Researcher: The target is PTS sorbitol transporter subunit IIA from an unclassified Lactobacillus, with the sequence: MEFKTKITRIGSDALKAEDQMIVLFGTAVTDEIAEVSLGQEFIDPSTQKKFTIEAGDSILIGSKKYLVNYVGRMTQENMRSIGHVNLIFNTTDNHLASAVYLDGEMDPADISLGTIITYAKS

The starting minibinder is: MKKKLDPEELRDLLKSIFRNFLDDEDYEDFSKKLDDIVDSNKGDVEGLKSFVEEYVPKKFPQLVSFFEKIFQIFIKR

Modeller: All structures and binding effects here come from computation, not measurement.

Researcher: The binder's loop residue Asp23 forms a salt bridge with target Arg73, and its Phe74, in helix 4, grazes target Glu32. Is the candidate with p.Asp23Gln and p.Phe74Leu predicted to be a poorer binder than our starting baseline?

Modeller: Yes, far poorer, with no reliable bound structure predicted. Losing the charge that pairs with target Arg73 may contribute, but the two mutations cannot be separated. The baseline stays.

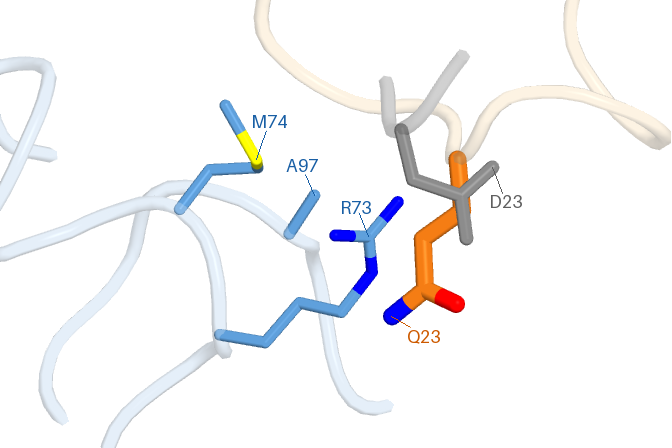
The p.Asp23Gln site with target Arg73, Met74 and Ala97; close-ups show the old side chain in gray, the new one in orange and target residues in blue. In every panel, a dashed line is a polar contact in that particular model; the text counts only contacts that most of the models share.

Researcher: Binder Ile70, in helix 4, rests against target Glu32, Ile33 and Val36. In what direction, if any, would p.Ile70Trp move binding?

Modeller: Sharply downward in the prediction, so Ile70 stays. The binder can no longer be placed with confidence. Tryptophan's double ring is probably too large for the space between the two helices.

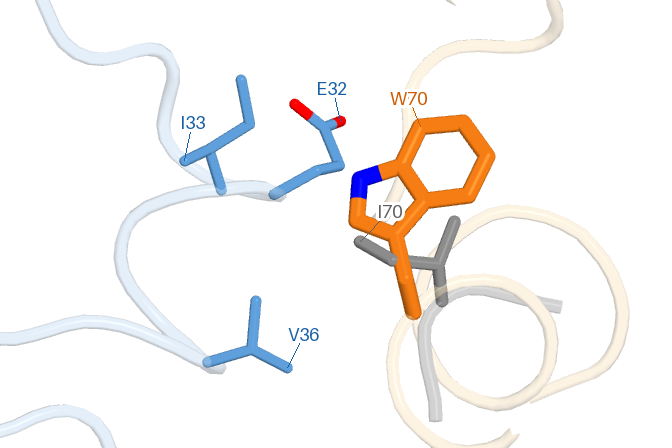
The p.Ile70Trp site with target Glu32, Ile33 and Val36.

Researcher: Binder Gln62, in helix 4, touches target Ile88 and hydrogen bonds to the target's Tyr101 and Asn94 backbone. Does p.Gln62Glu raise, lower or preserve binding?

Modeller: It raises predicted binding, and this candidate becomes the baseline. Glu62 keeps the contact with target Ile88 and the bond to Tyr101, packs against Asp93, His95 and Tyr101, and bonds to both the backbone and side chain of His95. With two oxygens able to accept hydrogen bonds, it seems to fit this target loop more closely.

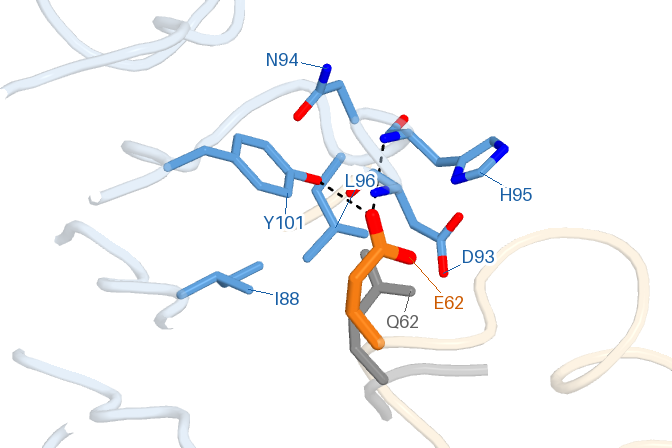
The p.Gln62Glu site with target Ile88, Asp93, Asn94, His95 and Tyr101.

Researcher: Binder Phe21, in helix 1, lies against target Val23, His84 and Asn86, with backbone hydrogen bonds to Ala97 and Ser98. Is binding diminished with p.Phe21Met?

Modeller: Yes, predicted binding is diminished, so Phe21 stays. Of those contacts, methionine keeps only the backbone bond to target Ala97. A flexible chain probably fills this site less well than a flat ring.

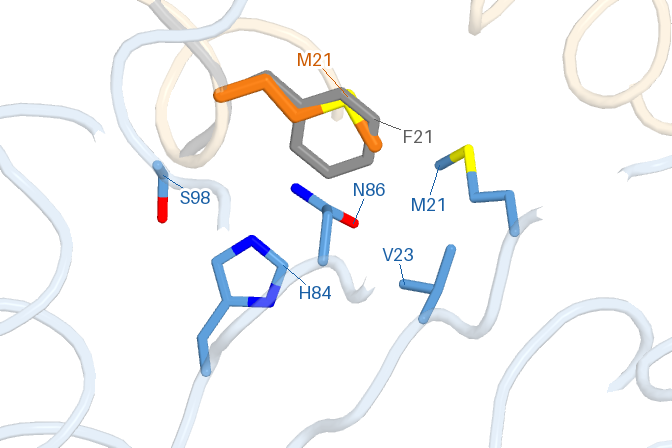
The p.Phe21Met site with target Val23, His84, Asn86 and Ser98.

Researcher: Binder Glu62 engages target Ile88, Asp93, His95 and Tyr101. Is the p.Glu62Tyr candidate a poorer binder than the baseline?

Modeller: No, it is predicted to be about equivalent, and Glu62 is retained. Tyrosine contacts target Ile88, Thr91, Asn94, Leu96 and Tyr101, and hydrogen bonds to Tyr101 and the Asn94 backbone. Negative charge therefore seems optional here, provided the side chain combines close packing with hydrogen bonding.

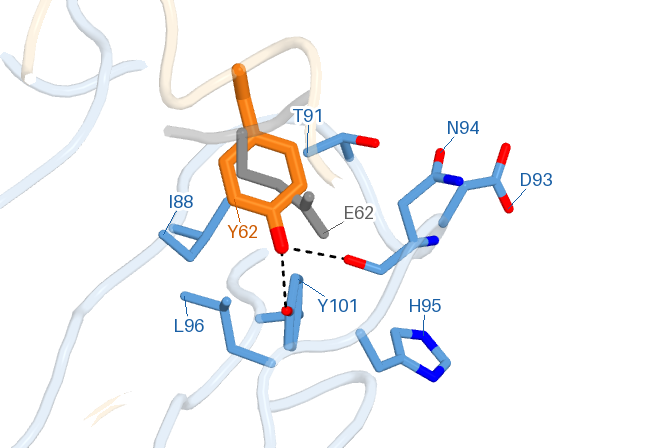
The p.Glu62Tyr site with target Ile88, Thr91, Asn94, Leu96 and Tyr101.

Researcher: In binder helix 4, Pro61 touches target Asp93 and His95, while Ile73 touches target Glu32 and Glu35. Which way, if any, would p.Pro61His with p.Ile73Arg move binding?

Modeller: Far downward, as computed, and neither is kept. No dependable complex emerges. Losing proline's rigidity or isoleucine's nonpolar packing could each be responsible.

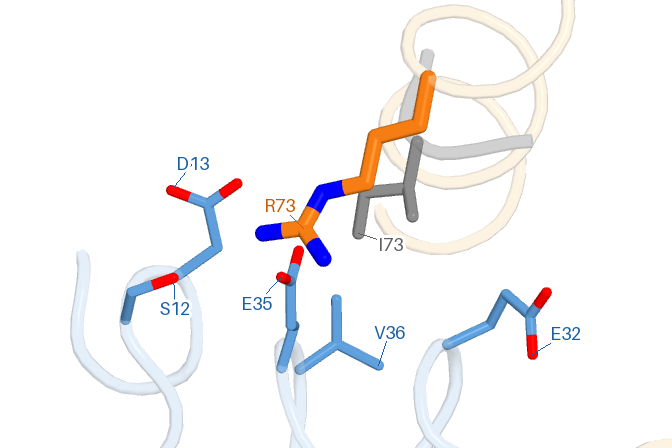
The p.Ile73Arg site, laid onto the earlier design's pose, with target Asp13, Glu32, Glu35 and Val36.

Researcher: The binder's loop residue Leu22 only brushes target Met74, Leu96 and Ala97, while its Glu62 bonds to target His95 and Tyr101. Tell me whether p.Leu22Arg with p.Glu62Gln raises, lowers or preserves binding.

Modeller: It greatly lowers predicted binding, so both are dropped. The binder's placement becomes uncertain. Glutamine undoes the earlier gain, but the starting design docks with it, so I suspect arginine adds a penalty of its own.

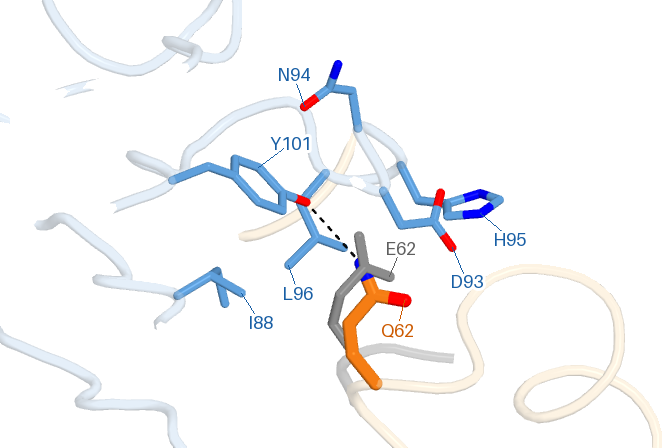
The p.Glu62Gln site with target Ile88, Asp93, His95 and Tyr101.

Researcher: Binder Asn20, in helix 1, bonds through its backbone to target Asn78, and binder Leu22 makes only those glancing contacts. Is binding diminished with p.Asn20Ser and p.Leu22Met?

Modeller: Yes, modelled binding is diminished, and the baseline holds. The Ser20 backbone bonds to target His84 instead, and Met22 just reaches target Ala97. Between them, binder Phe21 loses its packing against target Val23 and His84, which may explain the decline.

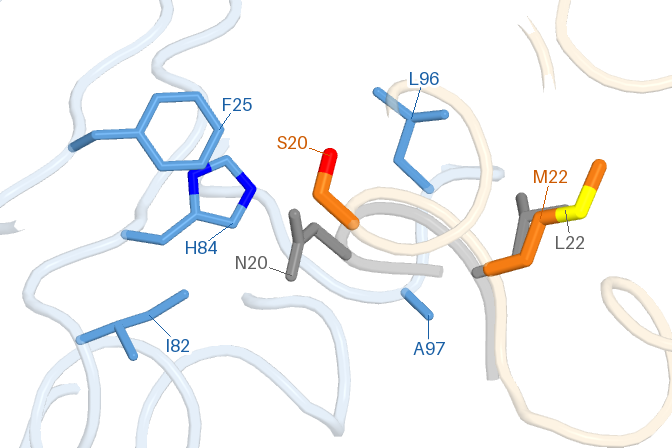
The p.Asn20Ser and p.Leu22Met sites with target Phe25, His84, Leu96 and Ala97.

Researcher: Binder Ser16, in helix 1, scarcely meets target Ile33, and binder Phe60, in a loop, leans on target Leu96. Is the candidate with p.Ser16Arg and p.Phe60Met a poorer binder?

Modeller: Yes, it is predicted to be much poorer and is set aside. Arg16 grazes target Thr30, and Met60 still meets target Leu96. Elsewhere, binder Phe21 loses target Val23, and binder Glu62 loses its packing with target Asp93 and Tyr101. Both sites appear to loosen, though the contacts don't show which mutation causes this.

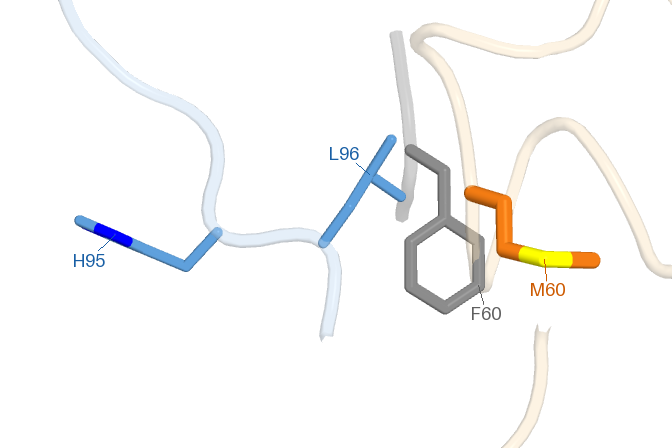
The p.Phe60Met site with target His95 and Leu96.

Researcher: In binder helix 1, Ile17 contacts target Ile33, and Phe21 sits against target Val23, His84 and Asn86. In what direction, if any, would p.Ile17Val with p.Phe21Trp move binding?

Modeller: Steeply downward in the model, so neither carries forward. Val17 still reaches target Ile33. Trp21 gains target Met21 and a hydrogen bond to His84, but loses Val23 and the backbone bond to Ser98. The larger ring may sit poorly, although the shorter valine could also contribute.

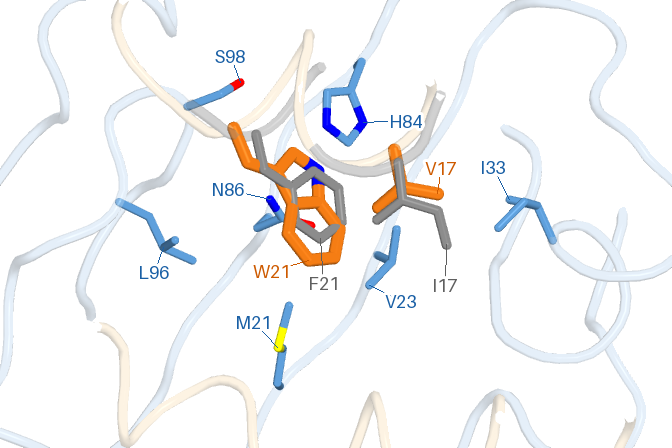
The p.Phe21Trp and p.Ile17Val sites with target Met21, Val23, Ile33, His84 and Asn86.

Researcher: In this baseline, binder Ile70 rests on target Val36, and binder Phe74 skims target Glu32. Does p.Ile70Tyr with p.Phe74Ile raise, lower or preserve binding?

Modeller: It lowers computed binding, and the baseline is unchanged. Ile74 packs against target Glu32, while Tyr70 trades target Val36 for Glu32 and Ile33. Binder Leu13 loses those same two partners, suggesting that the ring crowds it out.

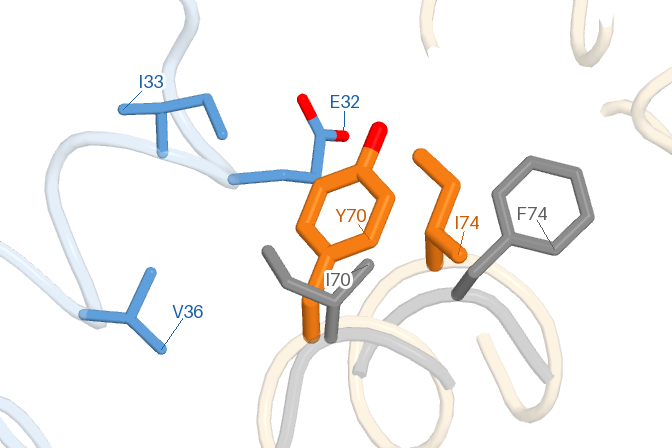
The p.Ile70Tyr and p.Phe74Ile sites with target Glu32, Ile33 and Val36.

Researcher: Binder Leu13, in helix 1, covers target Glu32 and Ile33. Binder Lys69, in helix 4, touches target Asp13 and Val36, bonds to the Asp13 backbone and forms a salt bridge with Asp19. Is binding diminished with p.Leu13Phe and p.Lys69Asp?

Modeller: Yes, severely in the prediction, and both are discarded. There is no trustworthy bound arrangement. Replacing a positive charge with a negative one beside two target aspartates probably causes repulsion, though the added bulk of Phe13 may matter too.

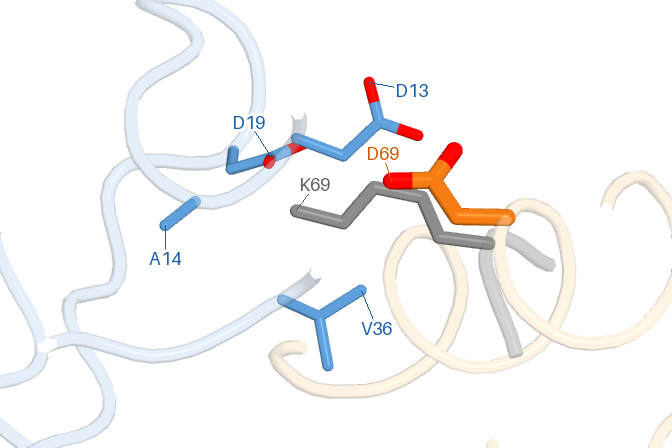
The p.Lys69Asp site, laid onto the earlier design's pose, with target Asp13, Ala14, Asp19 and Val36.

Researcher: Binder Ser16 has only slight contact with target Ile33, and binder Ile73 lies against target Glu32 and Glu35. Is the candidate with p.Ser16Glu and p.Ile73Leu a poorer binder?

Modeller: No, it is predicted to be a better one, and both mutations join Glu62 in the baseline. Glu16 hydrogen bonds to target Thr30 and packs against Ile33, while Leu73 shifts to target Asp13. Binder Asn20 moves from target Asn78 to His84, and binder Phe21 gains target Met21. Glutamate's longer reach plausibly helps, but neither mutation is isolated.

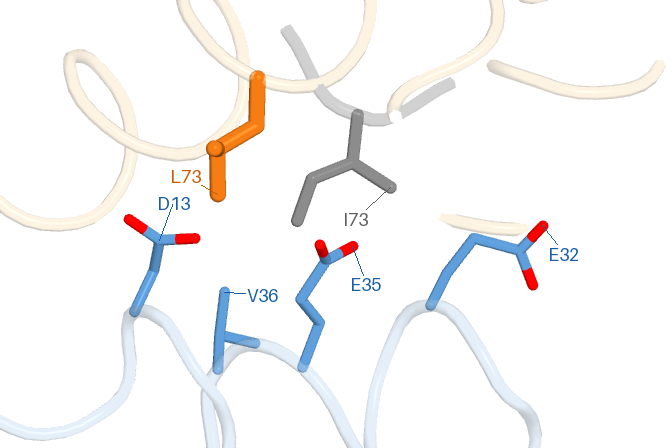
The p.Ile73Leu site with target Asp13, Glu32, Glu35 and Val36.

Researcher: Binder Leu13 still contacts target Glu32 and Ile33, and binder Glu62 bonds to target His95 and Tyr101, close to the negative Asp93. Which way, if any, would p.Leu13Gln with p.Glu62Asp move binding?

Modeller: Strongly downward, as modelled, so neither is adopted. The complex is too uncertain to show new contacts. Glutamine may weaken the nonpolar packing, and aspartate may be too short for glutamate's hydrogen bonds.

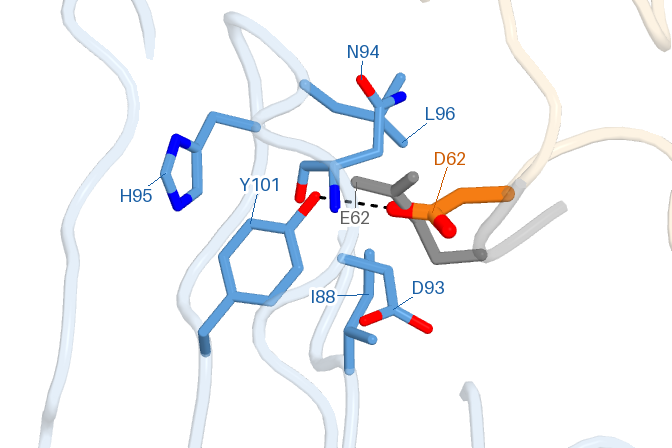
The p.Glu62Asp site with target Ile88, Asp93, His95 and Tyr101.

Researcher: Binder Ser65, in helix 4, touches target Asp19. Tell me whether p.Ser65Asn raises, lowers or preserves binding.

Modeller: It roughly preserves predicted binding, and Ser65 stays. Asparagine contacts target Glu18 instead and bonds to its backbone, apparently exchanging one modest polar contact for another.

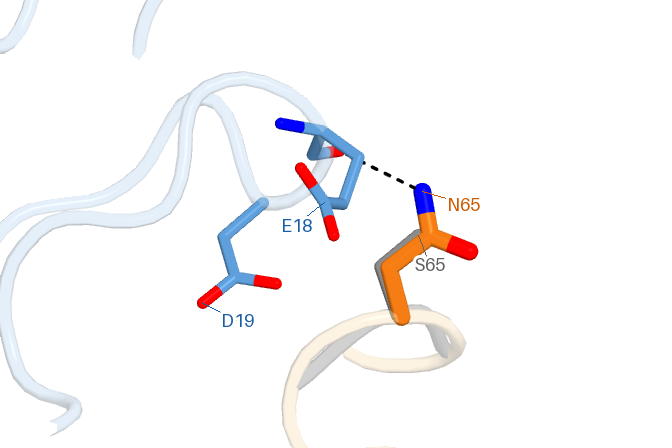
The p.Ser65Asn site with target Glu18 and Asp19.

Researcher: Binder Phe60 now rests on target His95 and Leu96, and binder Phe74 on target Glu32. Is binding diminished with p.Phe60Tyr and p.Phe74Tyr?

Modeller: No, computed binding is about the same, and the baseline stands. Both rings keep their partners, and Tyr74 adds a hydrogen bond to the backbone of target Glu32. That bond may only repay the cost of taking a hydroxyl away from water.

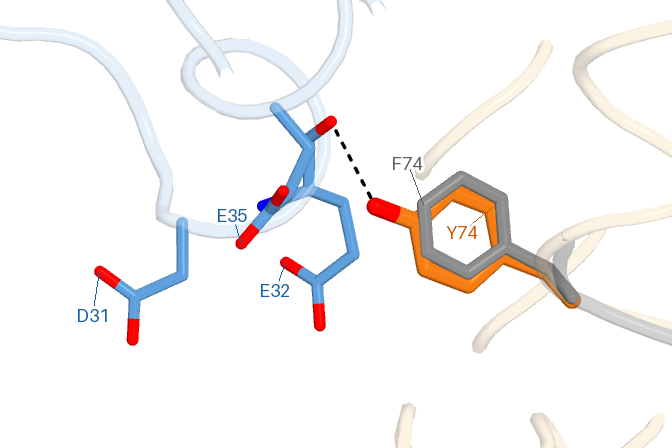
The p.Phe74Tyr site with target Asp31, Glu32 and Glu35.

Researcher: Binder Lys3, in the N-terminal loop, has no lasting target contact. Is the p.Lys3Arg candidate a poorer binder?

Modeller: No, it is essentially equivalent in the prediction, and Lys3 remains. Arginine forms a salt bridge with target Glu32, but an ion pair from a presumably mobile chain end may be worth little.

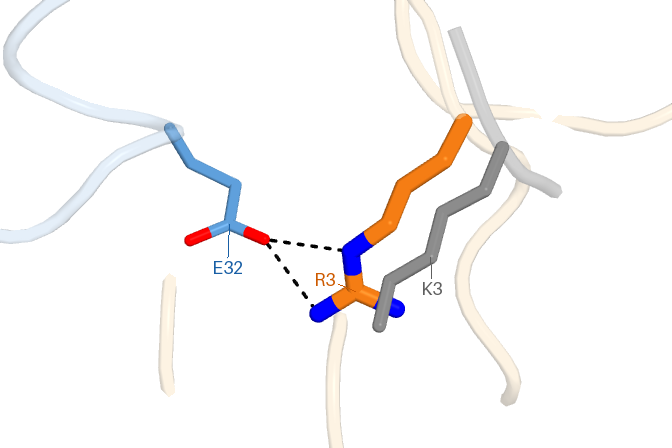
The p.Lys3Arg site with target Glu32.

Researcher: Binder Asp36, in helix 2, makes no consistent contact with the target. In what direction, if any, would p.Asp36Glu move binding?

Modeller: Predicted binding stays about where it is, and Asp36 is kept. Glutamate doesn't engage the target either, which fits a change that conserves charge away from the interface.

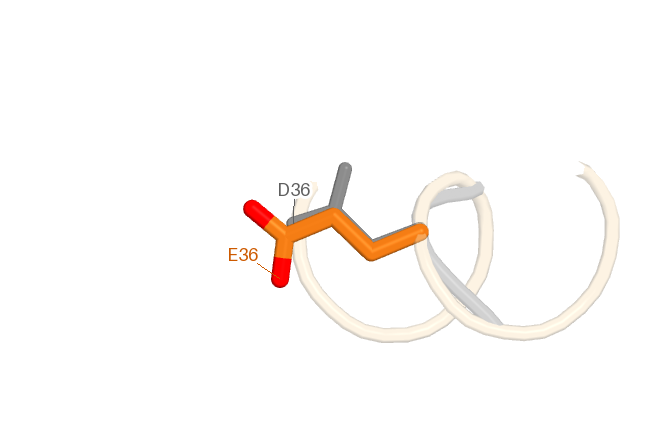
The p.Asp36Glu site, with no target residue close enough to draw.

Researcher: Neither binder Asp6, in a loop, nor binder Arg19, in helix 1, holds a stable target contact. Does p.Asp6Thr with p.Arg19Phe raise, lower or preserve binding?

Modeller: It raises predicted binding, and both enter the baseline. Neither new residue settles against the target, and binder Ser65 loses its contact with target Asp19, so the contacts don't explain the gain.

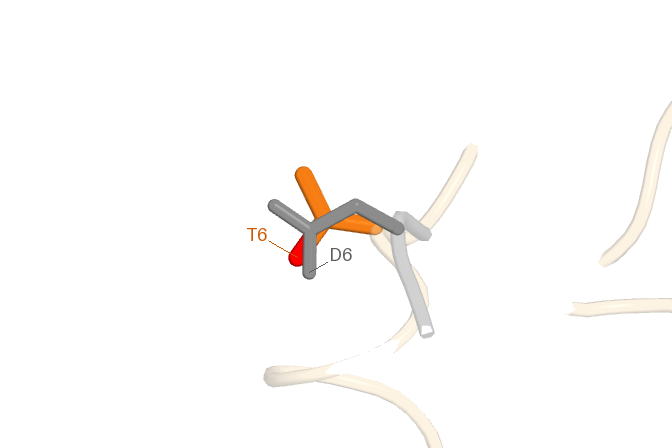
The p.Asp6Thr site, with no target residue near enough to show.

Researcher: Which design is best overall?

Modeller: The one carrying p.Asp6Thr, p.Ser16Glu, p.Arg19Phe, p.Gln62Glu and p.Ile73Leu. It is predicted to bind far better than the start, with a confidently modelled interface. Its sequence is: MKKKLTPEELRDLLKEIFFNFLDDEDYEDFSKKLDDIVDSNKGDVEGLKSFVEEYVPKKFPELVSFFEKIFQLFIKR

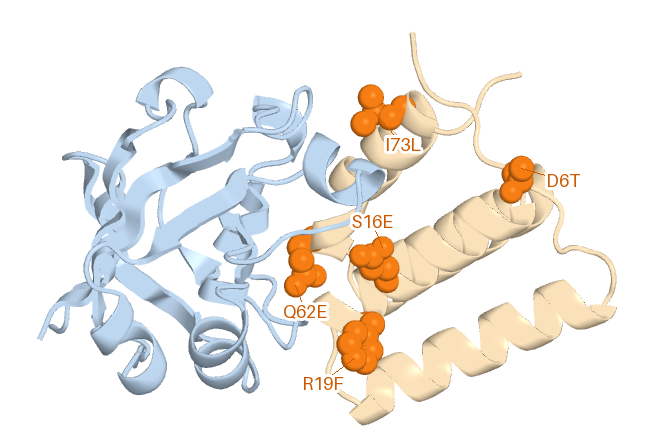
The whole final complex, with the target in pale blue, the binder in pale orange and the side chains that differ from the start as orange spheres.

Researcher: What does this target want from a binder?

Modeller: The predictions favor a nonpolar face on binder helices 1 and 4, edged with polar contacts. At binder position 21 they favor phenylalanine, against target Met21, Val23, His84 and Asn86. Binder Leu63 and Phe66 pack alongside it, though neither is varied. The binder's aliphatic Leu13, Ile17 and Ile70 cover the target helix bearing Ile33 and Val36, and its aromatic residue 60 meets target His95 and Leu96.

Binder position 62 does best with a side chain that both packs and hydrogen bonds near target Tyr101, as glutamate and tyrosine do. Binder Lys69 supplies a positive charge for target Asp19. Binder Glu16, reaching target Thr30, is favored together with binder Leu73, and the binder's Thr6 and Phe19 help as a pair for reasons that remain unclear.

The predictions argue against methionine at binder position 21 and tryptophan at 70. From paired mutations, and so with less certainty, they also disfavor tryptophan at 21, tyrosine at 70, aspartate at 62 or 69, and replacing Leu13 or Asp23. An extra hydrogen bond or salt bridge at the rim does not by itself ensure better predicted binding.